# A nanobody against staphylobilin-producing heme oxygenase

A histidine sits at the middle of this site on heme oxygenase (staphylobilin-producing), a bacterial enzyme that degrades heme. To one side lies a helical surface rich in polar side chains, and to the other a largely hydrophobic patch of strand and loop residues. All structures and outcomes here are computed rather than measured, with a model's rating of the interface standing in for binding.

Target sequence: MFVNIVQFPPVRKGKDEEFTKWFTWSNAVYEKFDGFISRRLLKPTRGKKNYAAIVEHESEETFMAMHLSDERQTAWEKVEPLLDGSPTPGFYEVIITSENK

Starting nanobody: EVQLVESGGGLVQPGGSLRLSCAASGFIFSLWTMSWVRQAPGKGLEWVATINKKGTSTDYVDSVKGRFTISRDNAKKSLYLQMNSLRAEDTAVYYCAKIDKPFNIIASRGQGTLVTVSS

Predicted complex (target, then binder):
């Protein structure tokens, strides 16, 4: 399982609602791609207003096909004006998972 | 299939000029930030220039400012690099690159075109 963790830059003043609406809307773009598992928006509980996202895919190949698509690029362009900077990505493979009861 | 095909490289004397071209296909060219990157013999990749999707904003590595001009023609799905006042240190393979803007990484690049600046 491939995981992308994104640290967003600060959302521009007064734009938090627009940003969260964008995230909700853009889930439909991500969900249509083969290999998509889940996508989550994380709000910080302390400190600055820096959101994060977690995206899970079946493999790196399926993630990159989605991420590097024209459809994903179009979705990104809608949010870019709401952000004060660029995101910082991390790319991971799951190697250990806890057992379910 | 994404394709980026660079052309226009060659042998040129110091002080000379070359114009590089990149033909793009297999994606919506006008949606993407584009860059030129280069690799000198025995060195890693060096970013050279970037142009935004509309062609209204450009940026350059300091060593080429005032000598190189990046441009694009979205109707022709083409990226260009005008290189003037060439120096020996500009010798490299030049690559056209499609840039993933949220993560600012190379999404695709071509096979490159060789520029040799030599007396």

Numbering runs sequentially along each chain, without an antibody scheme. The nanobody's CDR1 sets Ile28, Leu31 and Trp32 around target Asp70, while Lys53 in CDR2 forms a salt bridge with target Glu77. From CDR3, Asp100 and Phe103 both meet the target's central histidine, His67, and Ala107 rests on target Leu68. Each candidate is made from the running best, initially this nanobody, and compared with it.

## The helical surface and its neighbours

Leu31His replaces a leucine that lies against target Asp70 and Gln73 and makes a backbone hydrogen bond to the latter. The mutation is predicted to weaken binding and is dropped. The model cannot place this candidate reliably, so a preference for a nonpolar side chain here is only a guess.

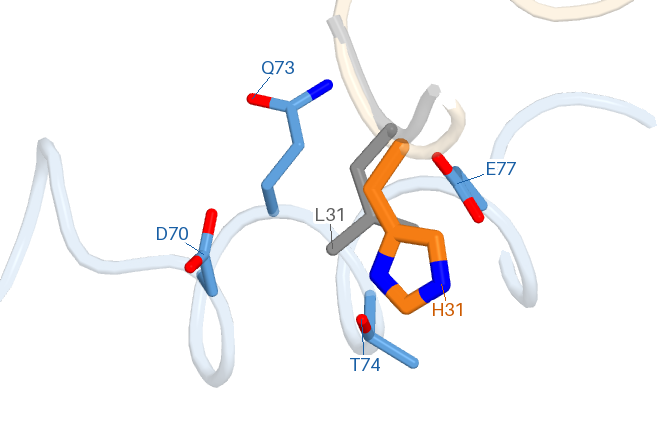
Leu31His, with the old side chain in gray, the new one in orange, and target Asp70, Gln73, Thr74 and Glu77 in blue. The close-ups each come from a single predicted structure, whose polar contacts are dashed; the text counts only contacts that most of the models share.

Lys98Arg alters a residue at the base of CDR3 that only grazes target Leu68. Predicted binding is essentially unchanged, and lysine stays. The arginine gains a hydrogen bond to the backbone of target Leu68, which may merely repay the cost of displacing water.

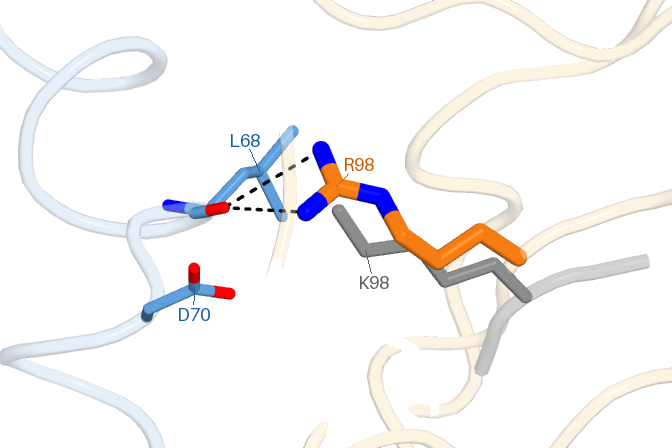
Lys98Arg beside target Leu68 and Asp70.

Trp32Ser and Phe103Met come together. The tryptophan hydrogen-bonds to target Asp70 and covers Leu68 and Gln73, while the phenylalanine nestles among target Asn4, Val6, His67, Pro87, Pro89 and Phe91. The candidate is predicted to bind far more weakly, and no dependable pose emerges. Losing both aromatic side chains probably removes much buried surface, though the cost cannot be divided between them.

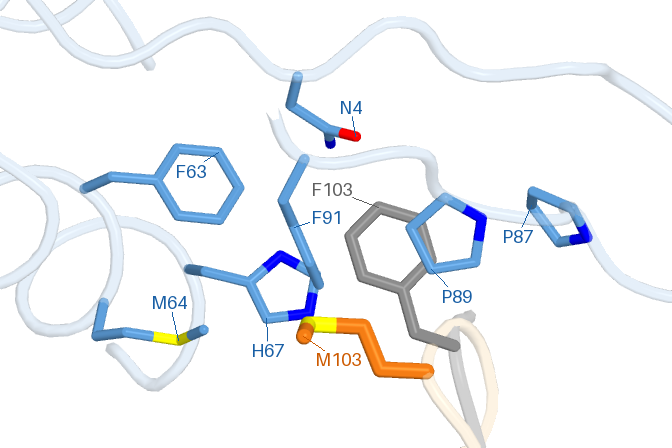
Phe103Met among target Asn4, His67, Pro87, Pro89 and Phe91.

## CDR3 around target His67 and Arg72

The next candidate combines Ile28Thr, Lys54Asp and Asp100Glu. Ile28 meets target Asp70 through packing and a backbone hydrogen bond, Lys54 has no lasting contact, and Asp100 hydrogen-bonds to target His67 while lying against it and Leu68. The combination is expected to enhance affinity, and all three mutations pass into the running best.

Thr28 trades packing for another hydrogen bond to target Asp70, and Asp54 stays clear of the interface. Glu100 keeps the old contacts and adds a salt bridge to target Arg72. Nearby, binder Lys101 gains backbone hydrogen bonds to target Arg72 and Gln73, while Phe103 leaves target Asn4. The new polar contacts plausibly help, but no single mutation can take the credit.

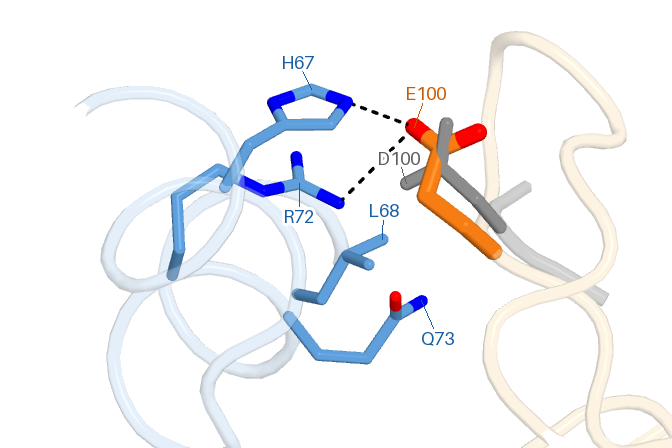
Asp100Glu with target His67, Leu68, Arg72 and Gln73.

Lys98Asn, Lys101Asn and Ile105Thr all fall in CDR3. At this stage Lys98 brushes target Leu68, Lys101 makes those backbone bonds, and Ile105 leans on target Phe91. The result is far inferior by the score. With no trustworthy pose, contacts cannot explain why, though the loop's charge changes and its shape may too.

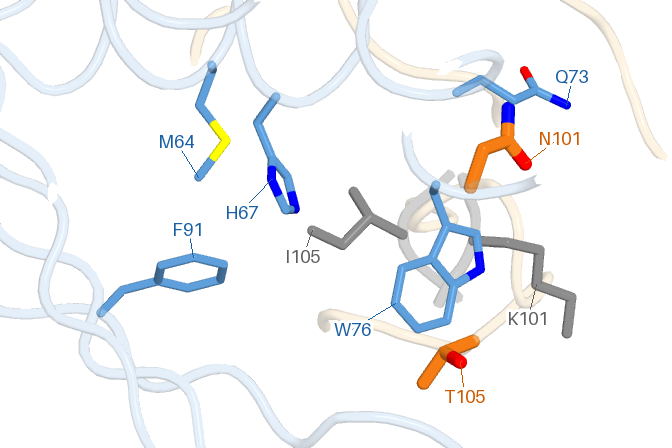
Lys101Asn and Ile105Thr near target Met64, His67, Gln73, Trp76 and Phe91.

Glu100Asp, Lys101Ser and Phe103Tyr change, respectively, the partner of target His67 and Arg72, the backbone link to target Arg72 and Gln73, and the ring on the hydrophobic patch. Together they are predicted to weaken binding greatly. Asp100 retains the glutamate's contacts and binder Trp32 picks up target Ser69, but Ser101 loses the backbone bonds. Tyr103 hydrogen-bonds to target Asn4 and gives up Val6. Its hydroxyl may sit poorly on this patch, although the serine could also be responsible.

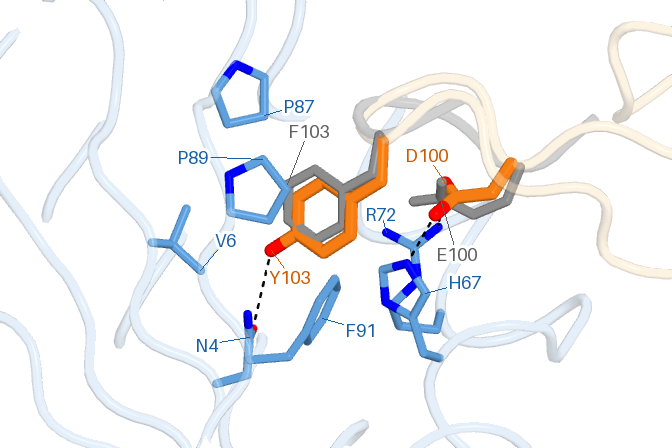
Phe103Tyr and Glu100Asp with target Asn4, Val6, His67, Arg72 and Phe91.

Thr28Ile is paired with Pro102Met. The threonine hydrogen-bonds to target Asp70, and the proline sits against target Trp76 and Pro87. This candidate is predicted to bind more tightly and becomes the running best.

Ile28 recovers its original contacts, and Met102 touches the same residues as the proline did. Binder Phe103 regains target Asn4 and releases Pro87. Binder Lys101 loses its backbone bonds, so these appear dispensable. A flexible methionine may fit the hydrophobic surface better or relax the loop, but the contacts do not settle this, and the mutation is not tested alone.

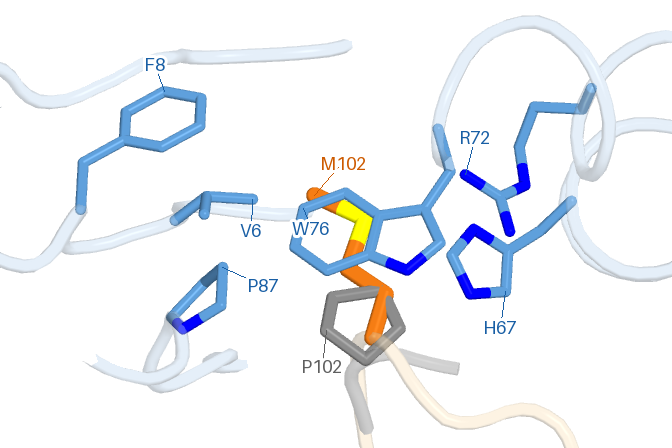
Pro102Met amid target Val6, Phe8, His67, Arg72, Trp76 and Pro87.

Ile28Lys and Glu100Gln replace the isoleucine on target Asp70 and the carboxylate between target His67 and Arg72. The pair is expected to reduce affinity sharply. Lys28 keeps the isoleucine's contacts. Gln100 still hydrogen-bonds to target His67 and adds a bond to its backbone, but the salt bridge is gone. Elsewhere, binder Lys98 bonds to the backbone of target Leu68, and Phe103 exchanges target Asn4 for Pro87. The likeliest reading is that extra hydrogen bonds cannot replace the charge pair, though Lys28 may contribute.

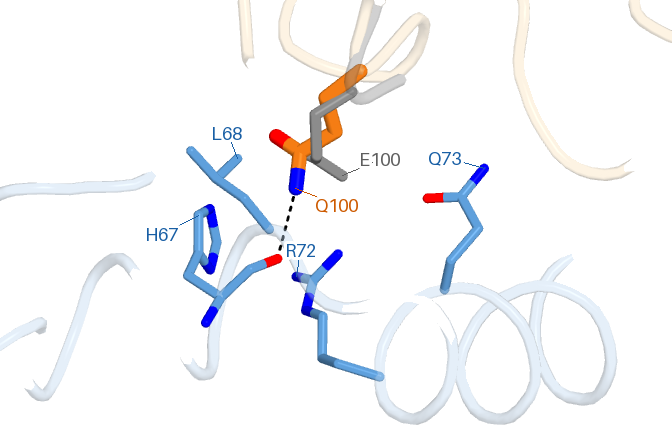
Glu100Gln facing target His67, Leu68, Arg72 and Gln73.

## The hydrophobic patch and its rim

Ile105Tyr enlarges a side chain that now only skims target Met64. It is inferior by the score. The tyrosine makes glancing contact with target Met64, His67 and Leu68, so it probably adds bulk without burying much surface.

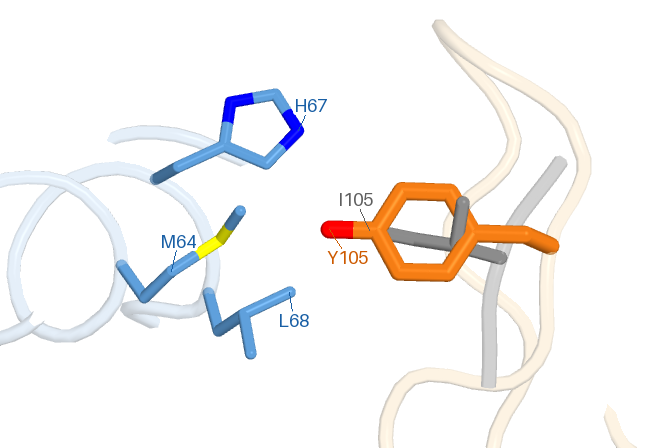
Ile105Tyr alongside target Met64, His67 and Leu68.

Phe103Leu, on its own, replaces the ring lying on target Asn4, Val6, His67, Pro89 and Phe91. The candidate is predicted to bind more weakly. Leucine gains target Met64 but loses Asn4 and Val6, while binder Met102 extends to target Pro89. Hydrophobicity alone seems insufficient, perhaps because a broad, flat ring is needed to span the patch.

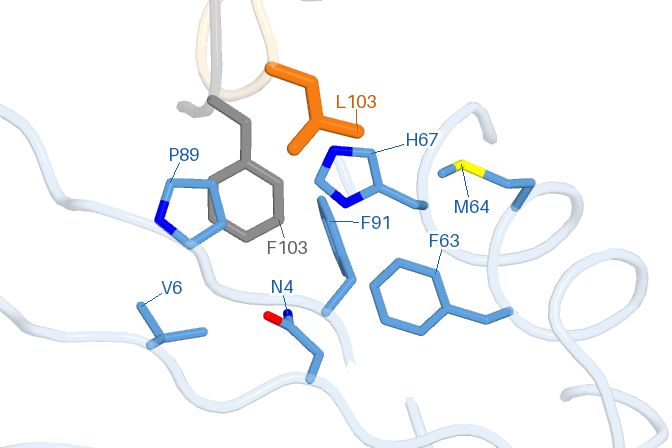
Phe103Leu with target Asn4, Val6, Met64, His67, Pro89 and Phe91.

## The charged residues of the helical surface

Trp32Tyr and Lys53Pro alter CDR1 and CDR2 together. The tryptophan hydrogen-bonds to target Asp70 and covers Leu68, Ser69 and Gln73, and the lysine pairs with target Glu77. These mutations are predicted to weaken binding severely, leaving the pose uncertain. Proline cannot form the salt bridge and may distort CDR2, while tyrosine may not reproduce the indole's geometry.

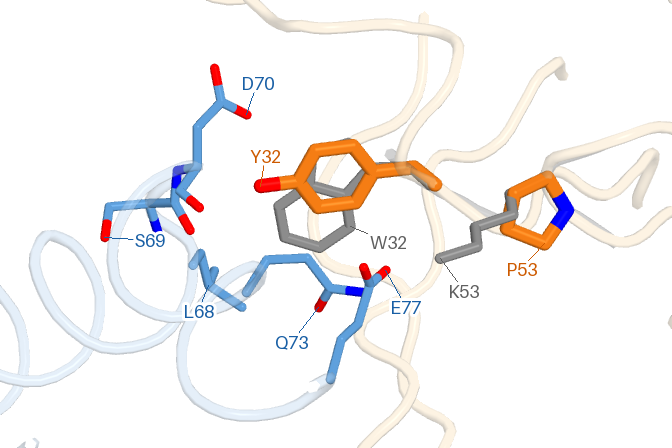
Trp32Tyr and Lys53Pro, laid onto the earlier design's pose, with target Leu68, Ser69, Asp70, Gln73 and Glu77.

Glu100Asp, this time alone, shortens the side chain that engages target His67, Leu68 and Arg72. It is superior by the score and is carried forward. Aspartate preserves all those contacts, including the salt bridge it lacked in the starting nanobody. Binder Met102 now reaches target His67, and Phe103 reaches target Phe63. In this version of the loop, the shorter acid may let its hydrophobic neighbours settle closer.

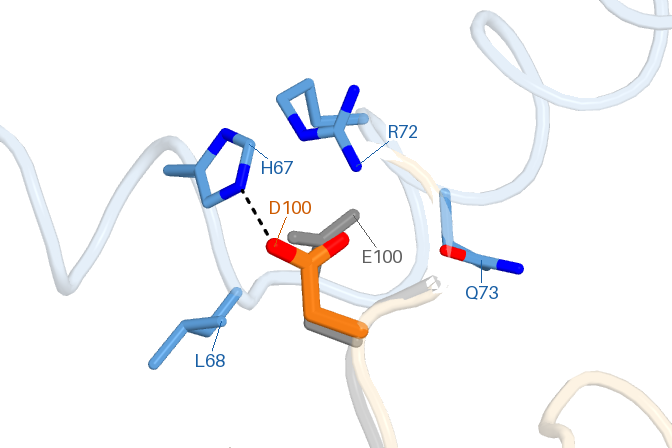
Glu100Asp next to target His67, Leu68, Arg72 and Gln73.

## The CDR3 tip and the flanking loops

Ile28Thr returns, now with Phe103Glu. The isoleucine rests on target Asp70, and the ring contacts target Asn4, Val6, Phe63, His67, Pro89 and Phe91. The candidate is predicted to bind much more weakly and cannot be placed with confidence. Since Thr28 was tolerated in an earlier running best, suspicion falls on putting a charge into the hydrophobic patch.

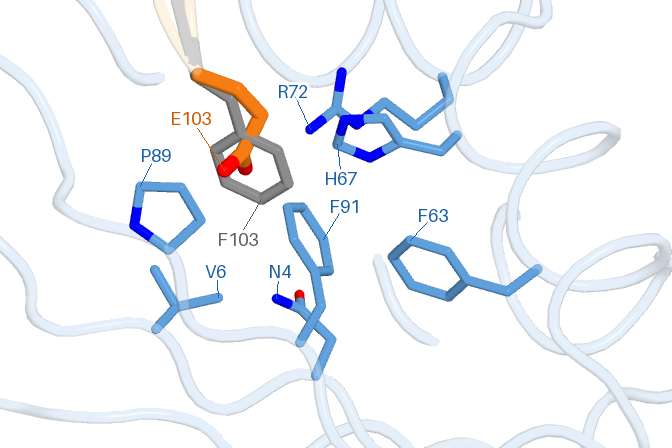
Phe103Glu among target Val6, Phe63, His67, Arg72, Pro89 and Phe91.

Leu31Tyr, Lys53Arg and Phe103Leu involve every CDR, changing the contacts with target Asp70 and Gln73, with Glu77, and with the hydrophobic patch. They are expected to reduce affinity substantially, and the model finds no convincing arrangement. Leu103 was already unfavorable alone, and the bulkier tyrosine and arginine may compound that.

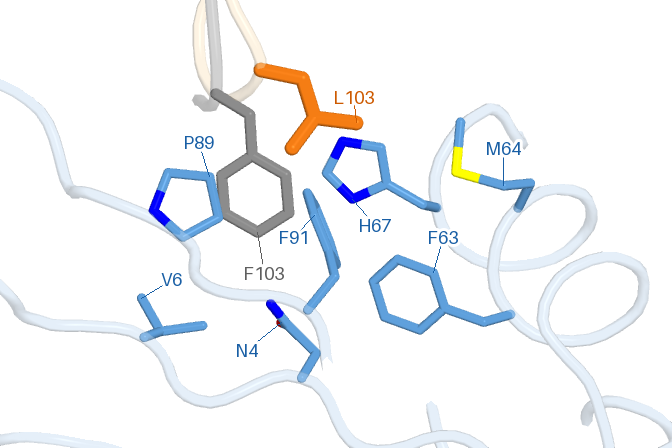
Phe103Leu surrounded by target Val6, Phe63, Met64, His67 and Phe91.

Trp32Tyr, Asp100Phe and Phe103Tyr replace the indole bonded to target Asp70, the acid held by target His67 and Arg72, and the ring on the patch. By the score this candidate is greatly inferior, and its pose is unresolved. Phenylalanine can make neither polar interaction of Asp100, a plausible cause, although each tyrosine has also appeared in another poorly rated combination.

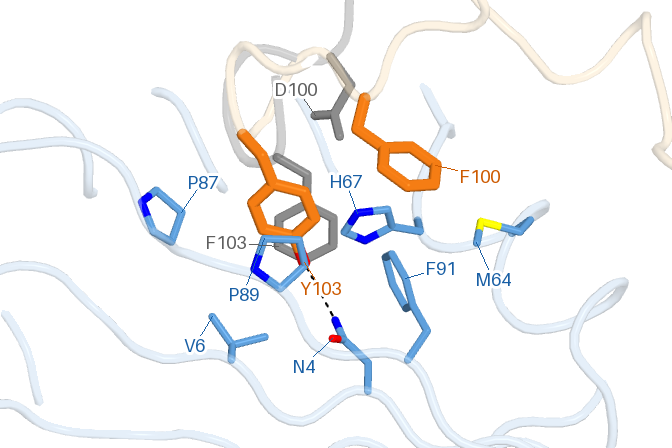
Phe103Tyr and Asp100Phe with target Asn4, Val6, Met64, His67 and Phe91.

Leu31Thr and Met102Phe change the leucine on target Asp70 and Gln73 and the methionine on target His67, Trp76 and Pro87. The pair is predicted to weaken binding markedly. Thr31 loses target Asp70 but hydrogen-bonds to Glu77, and Phe102 adds target Val6 and Arg72 to the methionine's contacts. These changes do not readily explain the loss. The rigid ring may crowd the site, or the leucine's packing may be missed.

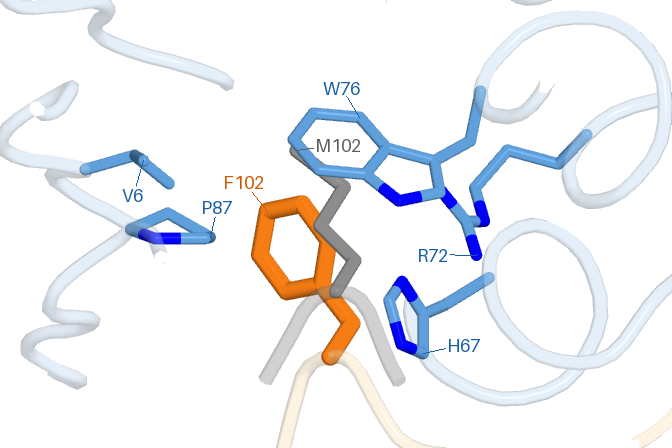
Met102Phe amid target Val6, His67, Arg72, Trp76 and Pro87.

Ile28Thr, Lys101Ser and Met102Ala each shrink a side chain. Ile28 touches target Asp70, Lys101 has no persistent partner, and Met102 spans target His67, Trp76 and Pro87. The candidate is predicted to bind far more weakly. Thr28 again hydrogen-bonds to target Asp70, Ser101 hardly meets the target, and Ala102 keeps only target Trp76. Binder Phe103 gains target Pro87, while Leu31 loses its packing against target Gln73. Alanine probably leaves the methionine's space underfilled, though its effect is not isolated.

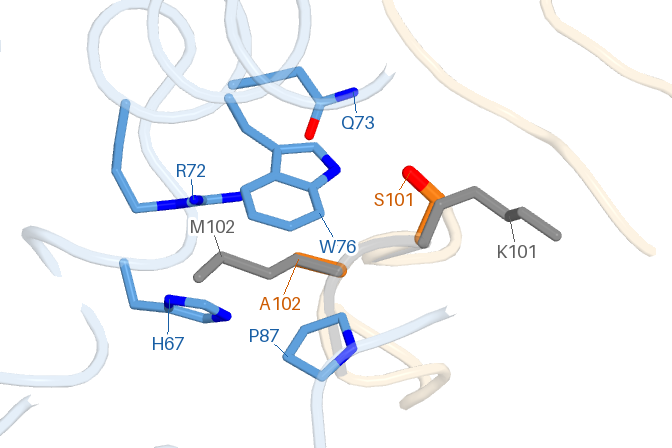
Met102Ala and Lys101Ser near target His67, Arg72, Gln73, Trp76 and Pro87.

Phe103Met alone substitutes a flexible chain for the ring on target Asn4, Val6, Phe63, His67, Pro89 and Phe91. It is expected to reduce affinity. Methionine keeps target His67 and Phe91 and adds Met64 but loses the rest, and binder Leu31 again stops packing against target Gln73. Like leucine, it seems unable to cover the patch as the ring does.

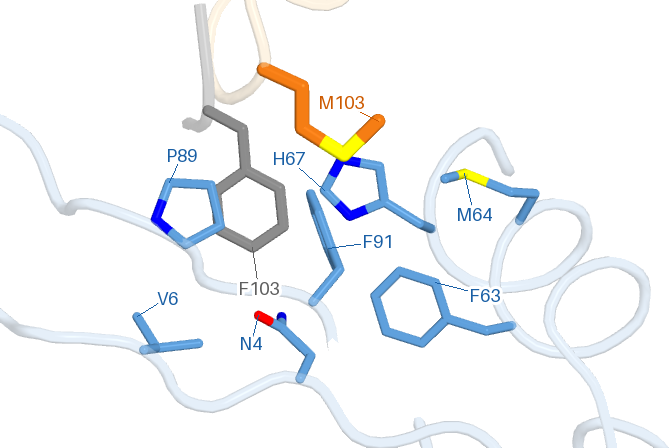
Phe103Met with target Asn4, Val6, Phe63, Met64, His67, Pro89 and Phe91.

## The whole interface

The overall best is the candidate produced by the lone Glu100Asp mutation: EVQLVESGGGLVQPGGSLRLSCAASGFIFSLWTMSWVRQAPGKGLEWVATINKDGTSTDYVDSVKGRFTISRDNAKKSLYLQMNSLRAEDTAVYYCAKIDKMFNIIASRGQGTLVTVSS

Because positions 28 and 100 have reverted, it differs from the start only by Lys54Asp and Pro102Met. It is predicted to bind far more tightly than the starting nanobody, with moderate confidence in the modelled interface. Of the two new residues only Met102 steadily touches the target, but neither mutation is tested by itself.

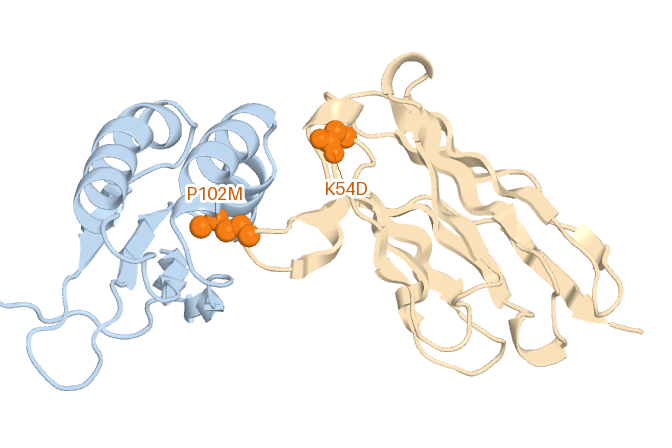
The final complex, with the target in pale blue, the binder in pale orange, and the side chains from Lys54Asp and Pro102Met as orange spheres.

The predictions favor a binder whose CDR3 surrounds target His67 with an acid and two hydrophobic side chains. Position 100 does best with a carboxylate that engages both target His67 and Arg72, preferably aspartate when Met102 is present. Position 102 appears to suit a flexible hydrophobic residue against target Trp76 and Pro87, since alanine and phenylalanine both fare badly, albeit in combinations. Position 103 favors phenylalanine: leucine and methionine each fall short alone, and tyrosine and glutamate occur only in much poorer candidates.

On the helical surface, the predictions favor keeping binder Leu31 and Trp32 around target Asp70 and Gln73, and Lys53 opposite target Glu77, though most of that evidence comes from combined mutations. Position 28 makes a backbone hydrogen bond and accepts isoleucine or threonine. The predictions argue against neutralizing position 100, bringing polar groups onto the hydrophobic patch, or placing a bulky tyrosine at position 105, and they give little reason to pursue an extra hydrogen bond at the expense of packing or a salt bridge.